# Design review: a minibinder against a DUF2141 protein

The target was the DUF2141 domain-containing protein of *Jiulongibacter sediminis*.

Target sequence: MLSTFLVILYFGLFYSNGELSVTVPDLKNTEAPIYMAIYKDNEDFLNTKKMFTGAKAEPNGNKSAVLKVELPEGEYALAIFQDINGNGELDTNILGIPKEPYGFSKNYKPVFSAPKFRDCSIEVKQDTKVSIRLLD

Starting binder: DPSSFFSGFKGAFSEPKSKEEAVEAFKKMGYSQKEAEELYDLTRRVYSELAKGRSVNVTIKGETFTVSNLYDLQRAIKKTANQ

All structures and binding outcomes were computed predictions, not measurements.

## The binder's helices and aromatic loop

Substituting binder Pro16 to Met, Tyr47 to Asn, Ala51 to Lys and Gln74 to Arg left predicted binding far weaker than in the starting design, the initial reference. The original residues had touched target Ile94, Leu95, Phe112 and Asn93, respectively. The variant could not be placed reliably, and no single substitution could be blamed.

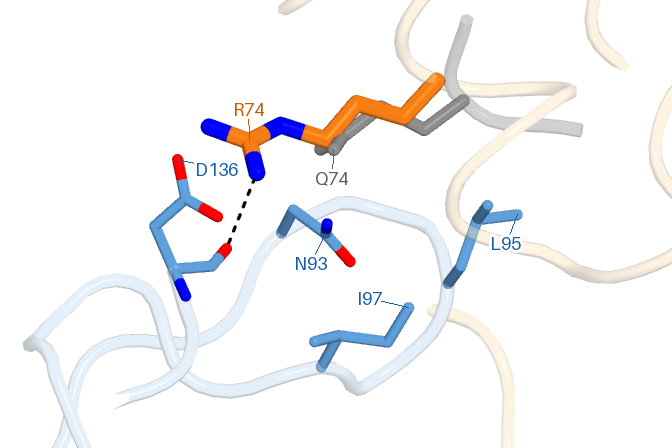
Binder Gln74 (gray) to Arg (orange) is shown with target Asn93, Leu95 and Ile97 (blue). These views use one predicted model apiece and draw its polar contacts as dashes; the text goes by what most predictions agree on, which may be fewer bonds.

Ser4 to Thr, Phe13 to Ile and Tyr47 to Leu were evaluated together, and modelled binding was far weaker. Binder Ser4 and Tyr47 had hydrogen-bonded to the target backbone, while Phe13 lay against target Pro98, Pro110 and Phe112. Losing two rings may have mattered, but the pose was uncertain.

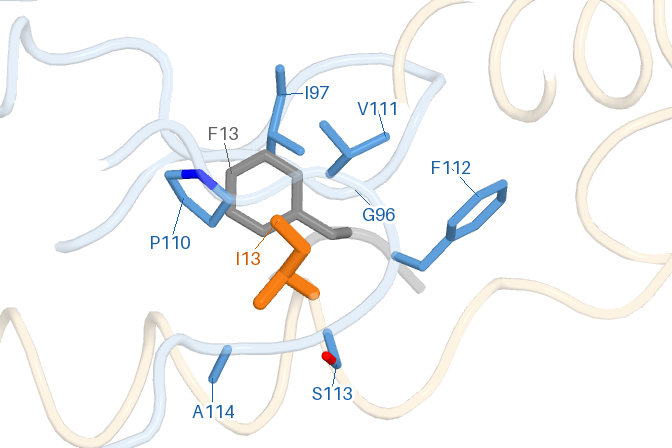
Phe13 to Ile is shown near target Pro110 and Phe112.

The Phe26 to Ile variant's predicted binding fell far below the reference. From the first helix, Phe26 had joined binder Pro16, Ala22 and Ala25 around target Ile94. No dependable complex emerged, suggesting that a shorter, branched side chain could not complete this cluster.

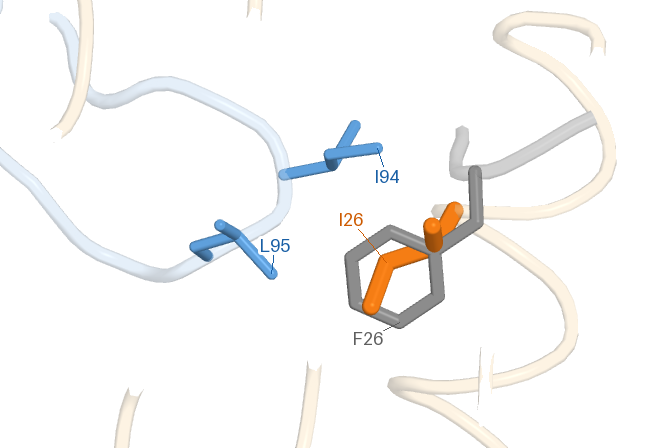
Phe26 to Ile appears beside target Ile94 and Leu95.

Once Phe6 to Met was in the sequence, expected affinity was lower. This loop ring had covered target strand residues Met36, Ala37 and Ala79 through Phe81. The pose became uncertain, perhaps because flexible methionine alone covered that patch less well.

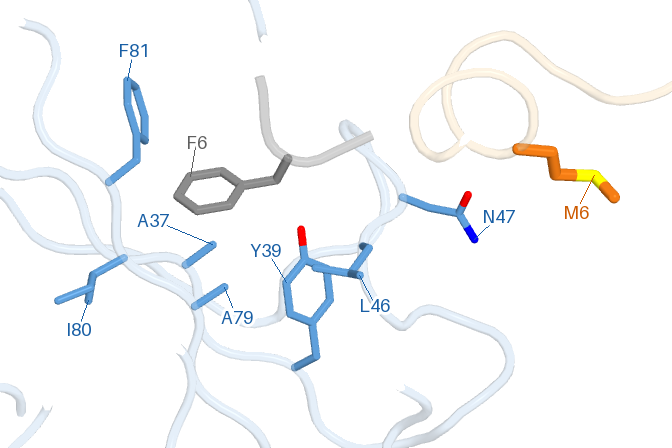
Phe6 to Met is overlaid on the earlier pose near target Ala37 and Phe81.

The binder with Phe9 to Ile underperformed the reference in predicted binding. Phe9 had sat among target Leu46, Leu90, Pro98, Tyr102 and Phe104. Isoleucine plausibly fitted this hydrophobic pocket poorly, though no trustworthy structure showed how.

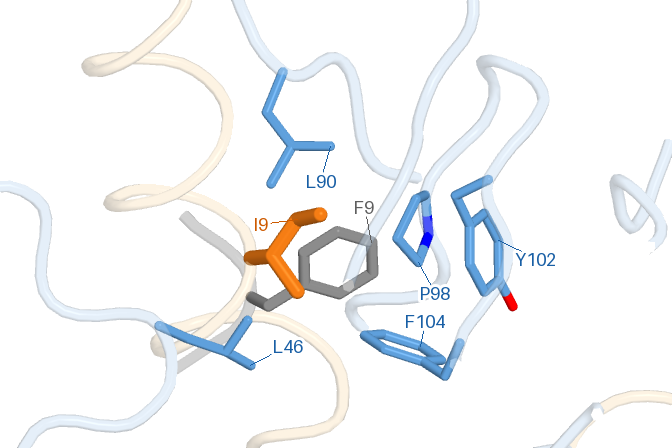
Phe9 to Ile is drawn among target Leu46, Leu90 and Phe104.

Ala12 to Met left modelled binding about as tight, and was not kept. Alanine had only grazed the target, whereas methionine reached against target Pro98, Tyr102, Phe104 and Ala114. The contacts did not explain why the extra packing brought no gain.

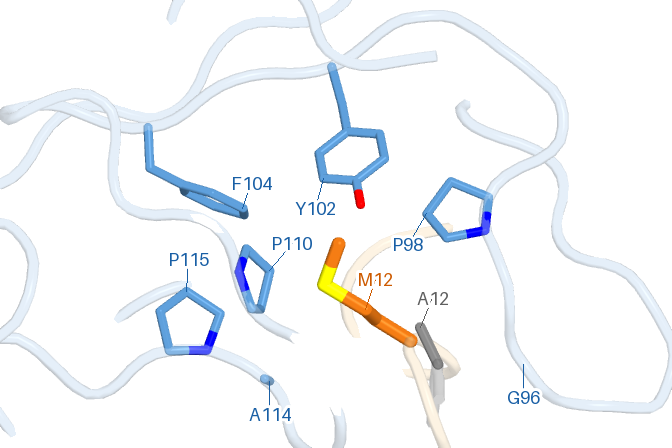
Ala12 to Met is shown with target Pro98, Tyr102 and Phe104.

Phe6 to Met, Phe13 to Leu, Ala22 to Asn and Ala51 to Lys were evaluated together, giving far weaker computed binding. Two loop rings were lost, and polar groups replaced alanines that had touched target Ile94 and Phe112. Either change could have disturbed hydrophobic packing, but the complex was unresolved.

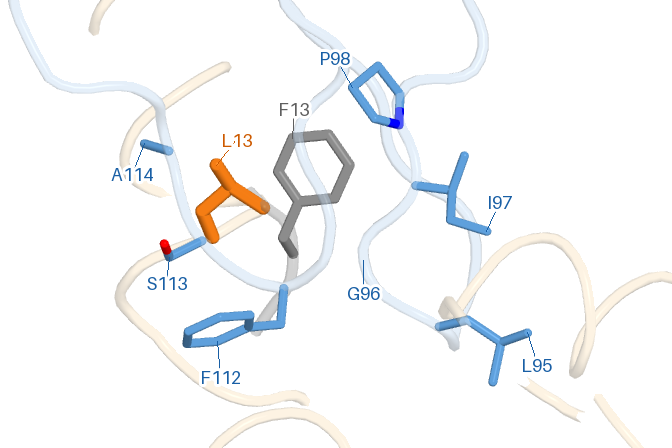
Phe13 to Leu is overlaid on the earlier pose near target Pro98 and Phe112.

Predicted binding of the Phe13 to Met and Leu70 to Phe variant trailed the reference badly. No clear pose emerged. Removing the loop ring may have cost packing, or the bulkier residue in the third helix may have crowded target Ile97.

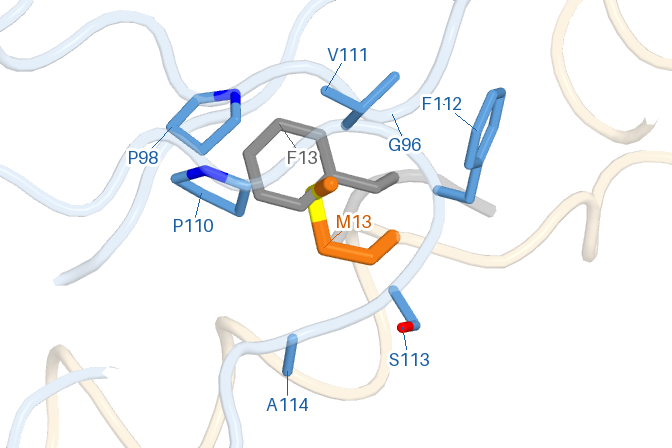
Phe13 to Met appears with target Pro98, Pro110 and Phe112.

## The binder's N-terminal loop and helix contacts

Once Phe5 to Glu was introduced, predicted affinity was higher, and this design became the reference. Phenylalanine had rested against target Phe81, Glu89, Leu90 and Glu100. Glutamate instead lay against target Tyr35 and formed a salt bridge with target Lys56, so charge pairing may have favored a shifted loop.

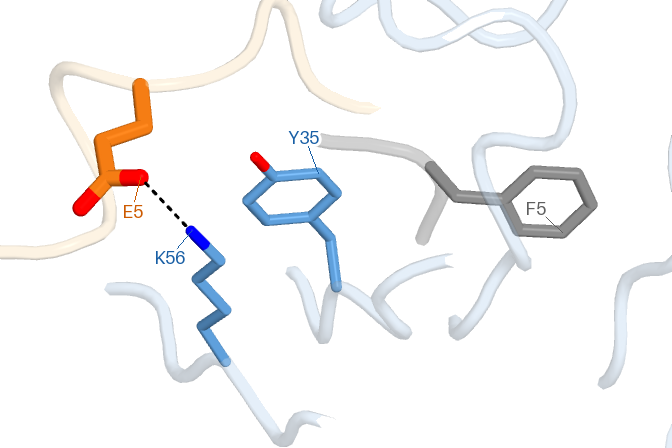
Phe5 to Glu is shown near target Tyr35 and Lys56, with the old binder overlaid on the new pose.

The binder with Glu5 to Asp and Phe9 to Tyr was predicted to bind less well than this reference. The shorter aspartate lost the salt bridge. Tyrosine kept target Ala79, Phe81 and Leu90 but lost Leu46, Tyr102 and Phe104, perhaps because its hydroxyl suited the pocket poorly. Either substitution could have been responsible.

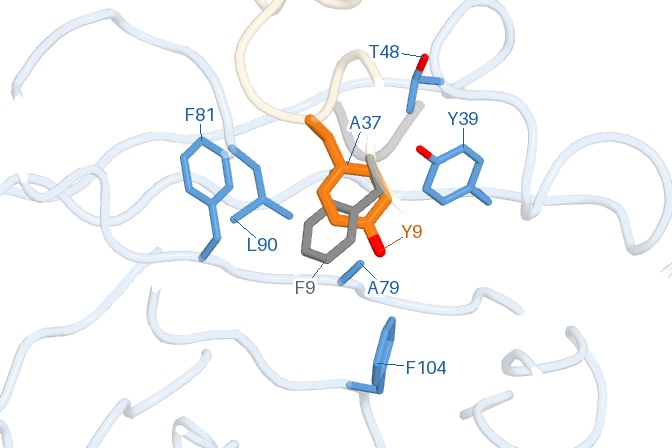
Phe9 to Tyr is drawn with target Ala79, Phe81 and Leu90.

Phe26 to Leu, Ser68 to Asp, Leu70 to Val and Ile77 to Gln left computed binding far looser. Binder Phe26, Leu70 and Ile77 had gripped target Ile94, Leu95 and Ile97. Smaller or more polar replacements probably eroded that grip, although the variant's placement was unreliable.

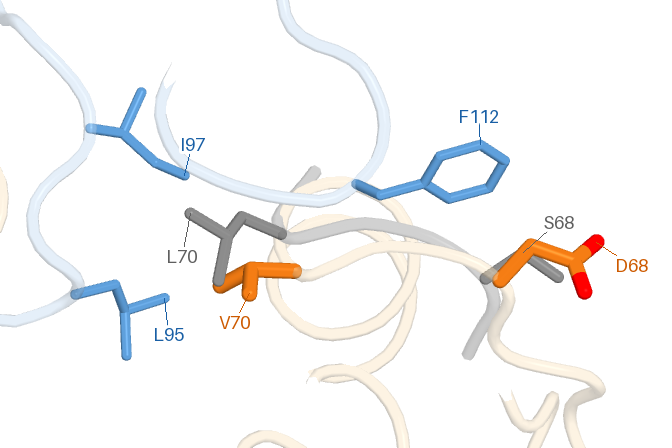
Leu70 to Val and Ser68 to Asp are overlaid on the earlier pose near target Ile97 and Phe112.

Glu5 to Asn, Phe26 to Arg and Leu50 to Phe were evaluated together, and predicted binding was far weaker. They removed the charge paired with target Lys56, put a charge where target Ile94 and Leu95 had packed, and added bulk by target Phe112. Without a credible pose, the cause stayed open.

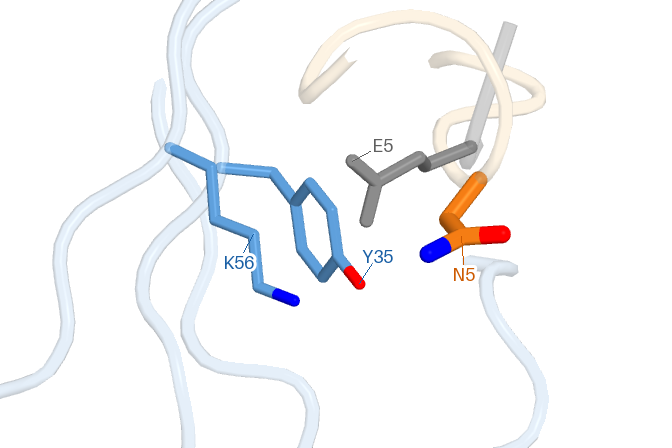
Glu5 to Asn appears beside target Tyr35 and Lys56.

The Leu70 to Ile and Tyr71 to Phe variant outperformed the reference in modelled binding and replaced it. Ile70 touched target Leu95 as well as Ile97. Phe71 stayed against target Ile97 while giving up the hydrogen bond to target Tyr102. Hydrophobic fit seemingly mattered more than that bond, though neither substitution was tested alone.

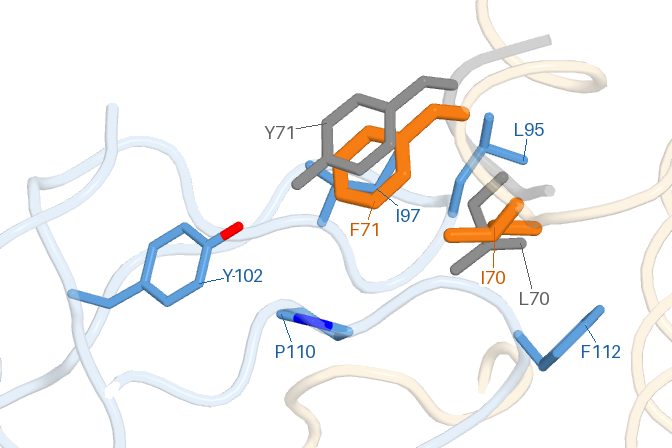
Leu70 to Ile and Tyr71 to Phe are shown with target Leu95, Ile97 and Tyr102.

Once Phe6 to Asp, Gly8 to Leu and Lys52 to Arg were added, expected affinity was higher, and all three were carried forward. Asp6 formed a salt bridge with target Lys50, while Leu8 covered target Tyr35, Ala37, Met51 and Phe81, formerly contacted by Phe6. That handover may explain why the ring was dispensable here but not when replaced by methionine alone. Binder Glu5 gained a backbone hydrogen bond to target Met51, and Arg52 made no lasting contact.

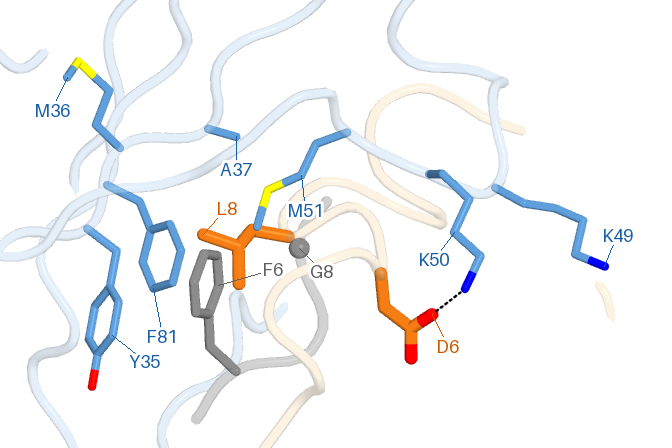
Phe6 to Asp and Gly8 to Leu are shown near target Lys50, Met51 and Phe81, with the old binder overlaid on the new pose.

## The interface rim and the target's Asn93 loop

The binder with Pro2 to Ala and Leu73 to Gln fell far short of the reference in predicted binding. Neither original residue had much target contact, and Gln73 actually gained packing against target Leu95. However, binder Pro16 and Ala22 lost target Ile94, and binder Phe26 lost target Leu95, suggesting an indirect disturbance of the fold or pose.

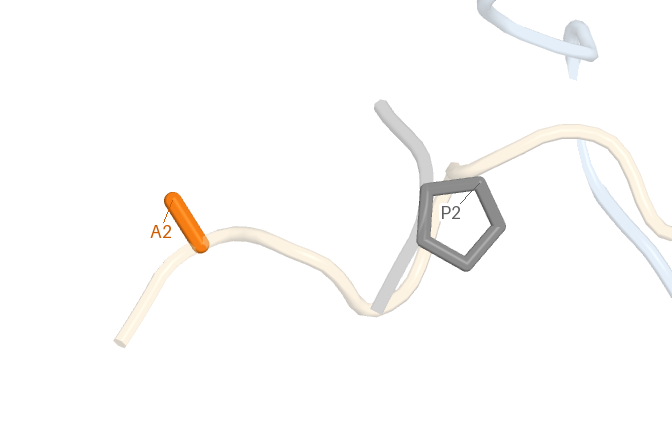
Pro2 to Ala is shown with no target residue close enough to draw.

Asp6 to Glu, Gly11 to Ser, Ser68 to Ala and Gln74 to Ile left modelled binding much weaker. Isoleucine could not reproduce the side-chain hydrogen bond to target Asn93, and glutamate lengthened the partner of target Lys50. The structure was too uncertain to tell which substitution mattered.

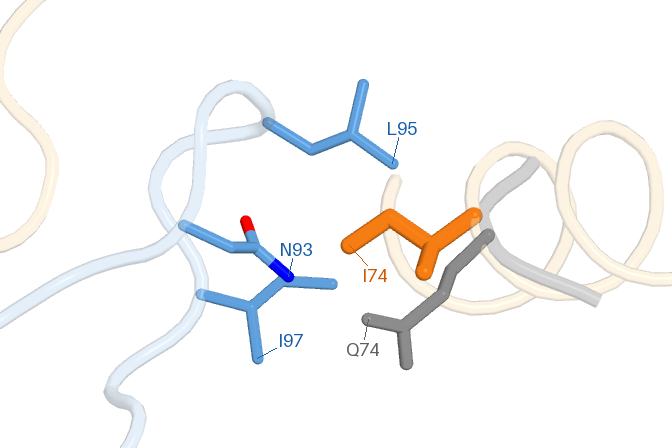
Gln74 to Ile is overlaid on the earlier pose near target Asn93, Leu95 and Ile97.

Lys10 to Glu, Glu15 to Thr, Arg45 to Tyr and Ala51 to Pro were evaluated together; predicted binding was stronger, making this the reference. None of these positions had held a steady contact, and only Glu10 gained one, against the oppositely charged target Lys49. Binder Arg52 also gained hydrogen bonds to target Tyr108 and Ser113, possibly because the neighboring proline reshaped its loop.

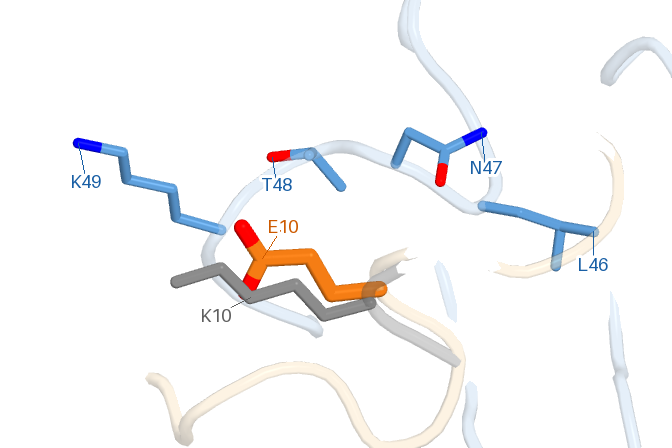
Lys10 to Glu appears beside target Thr48 and Lys49.

Computed binding of the Glu5 to Lys, Leu8 to Lys and Gln74 to Leu variant was far below the reference. Leu74 kept its packing but lost the hydrogen bond to target Asn93, and binder Arg52 lost its bonds to target Tyr108 and Ser113. Both new lysines still touched target Met51, but their charge may have been unfavorable near target Lys49 and Lys50.

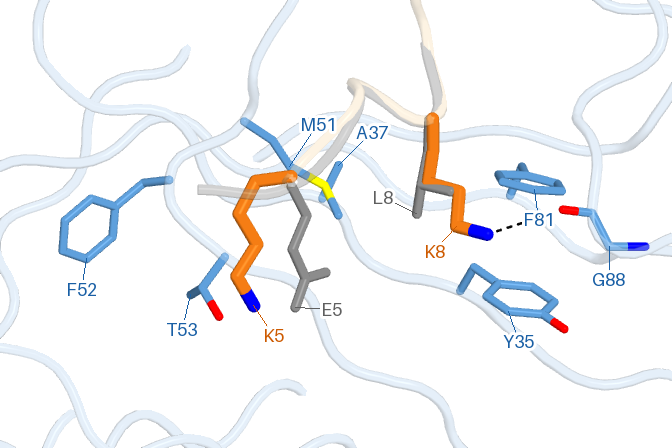
Leu8 to Lys and Glu5 to Lys are drawn with target Tyr35, Met51 and Phe81.

## The whole interface

The best design was the one that added Glu10, Thr15, Tyr45 and Pro51 to the retained Glu5, Asp6, Leu8, Arg52, Ile70 and Phe71. Its interface was modelled with confidence, and its predicted binding was far better than the start's.

Final binder: DPSSEDSLFEGAFSTPKSKEEAVEAFKKMGYSQKEAEELYDLTRYVYSELPRGRSVNVTIKGETFTVSNIFDLQRAIKKTANQ

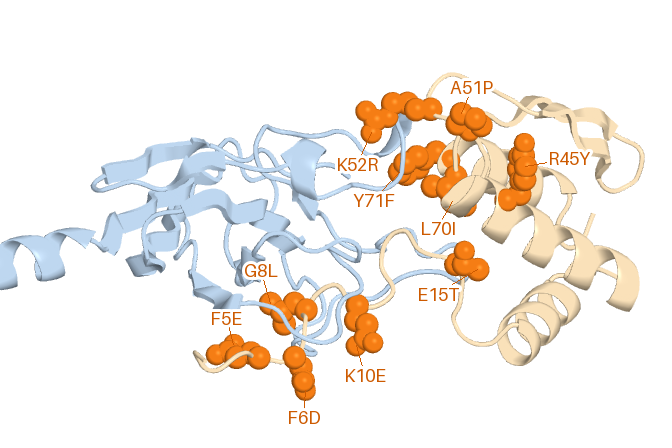
The final complex shows the target in pale blue, the binder in pale orange and the substituted side chains as orange spheres.

The predictions favored a hydrophobic grip on target Ile94, Leu95 and Ile97, supplied by binder Pro16, Ala22, Ala25, Phe26, Ile70, Phe71 and Ile77. Binder Tyr47 and Gln74 added hydrogen bonds to the same target loop, and binder Arg52 paired with target Asp119.

In the binder's N-terminal loop, they favored phenylalanine at positions 9 and 13, a hydrophobic residue such as Leu8 over target Ala37 and Phe81, and acidic residues near the target's lysines. They argued against isoleucine at binder positions 9 and 26. Replacing Phe13, making Gln74 hydrophobic or Leu73 polar, and adding lysines to the loop also looked worth avoiding, although that evidence came only from combined substitutions.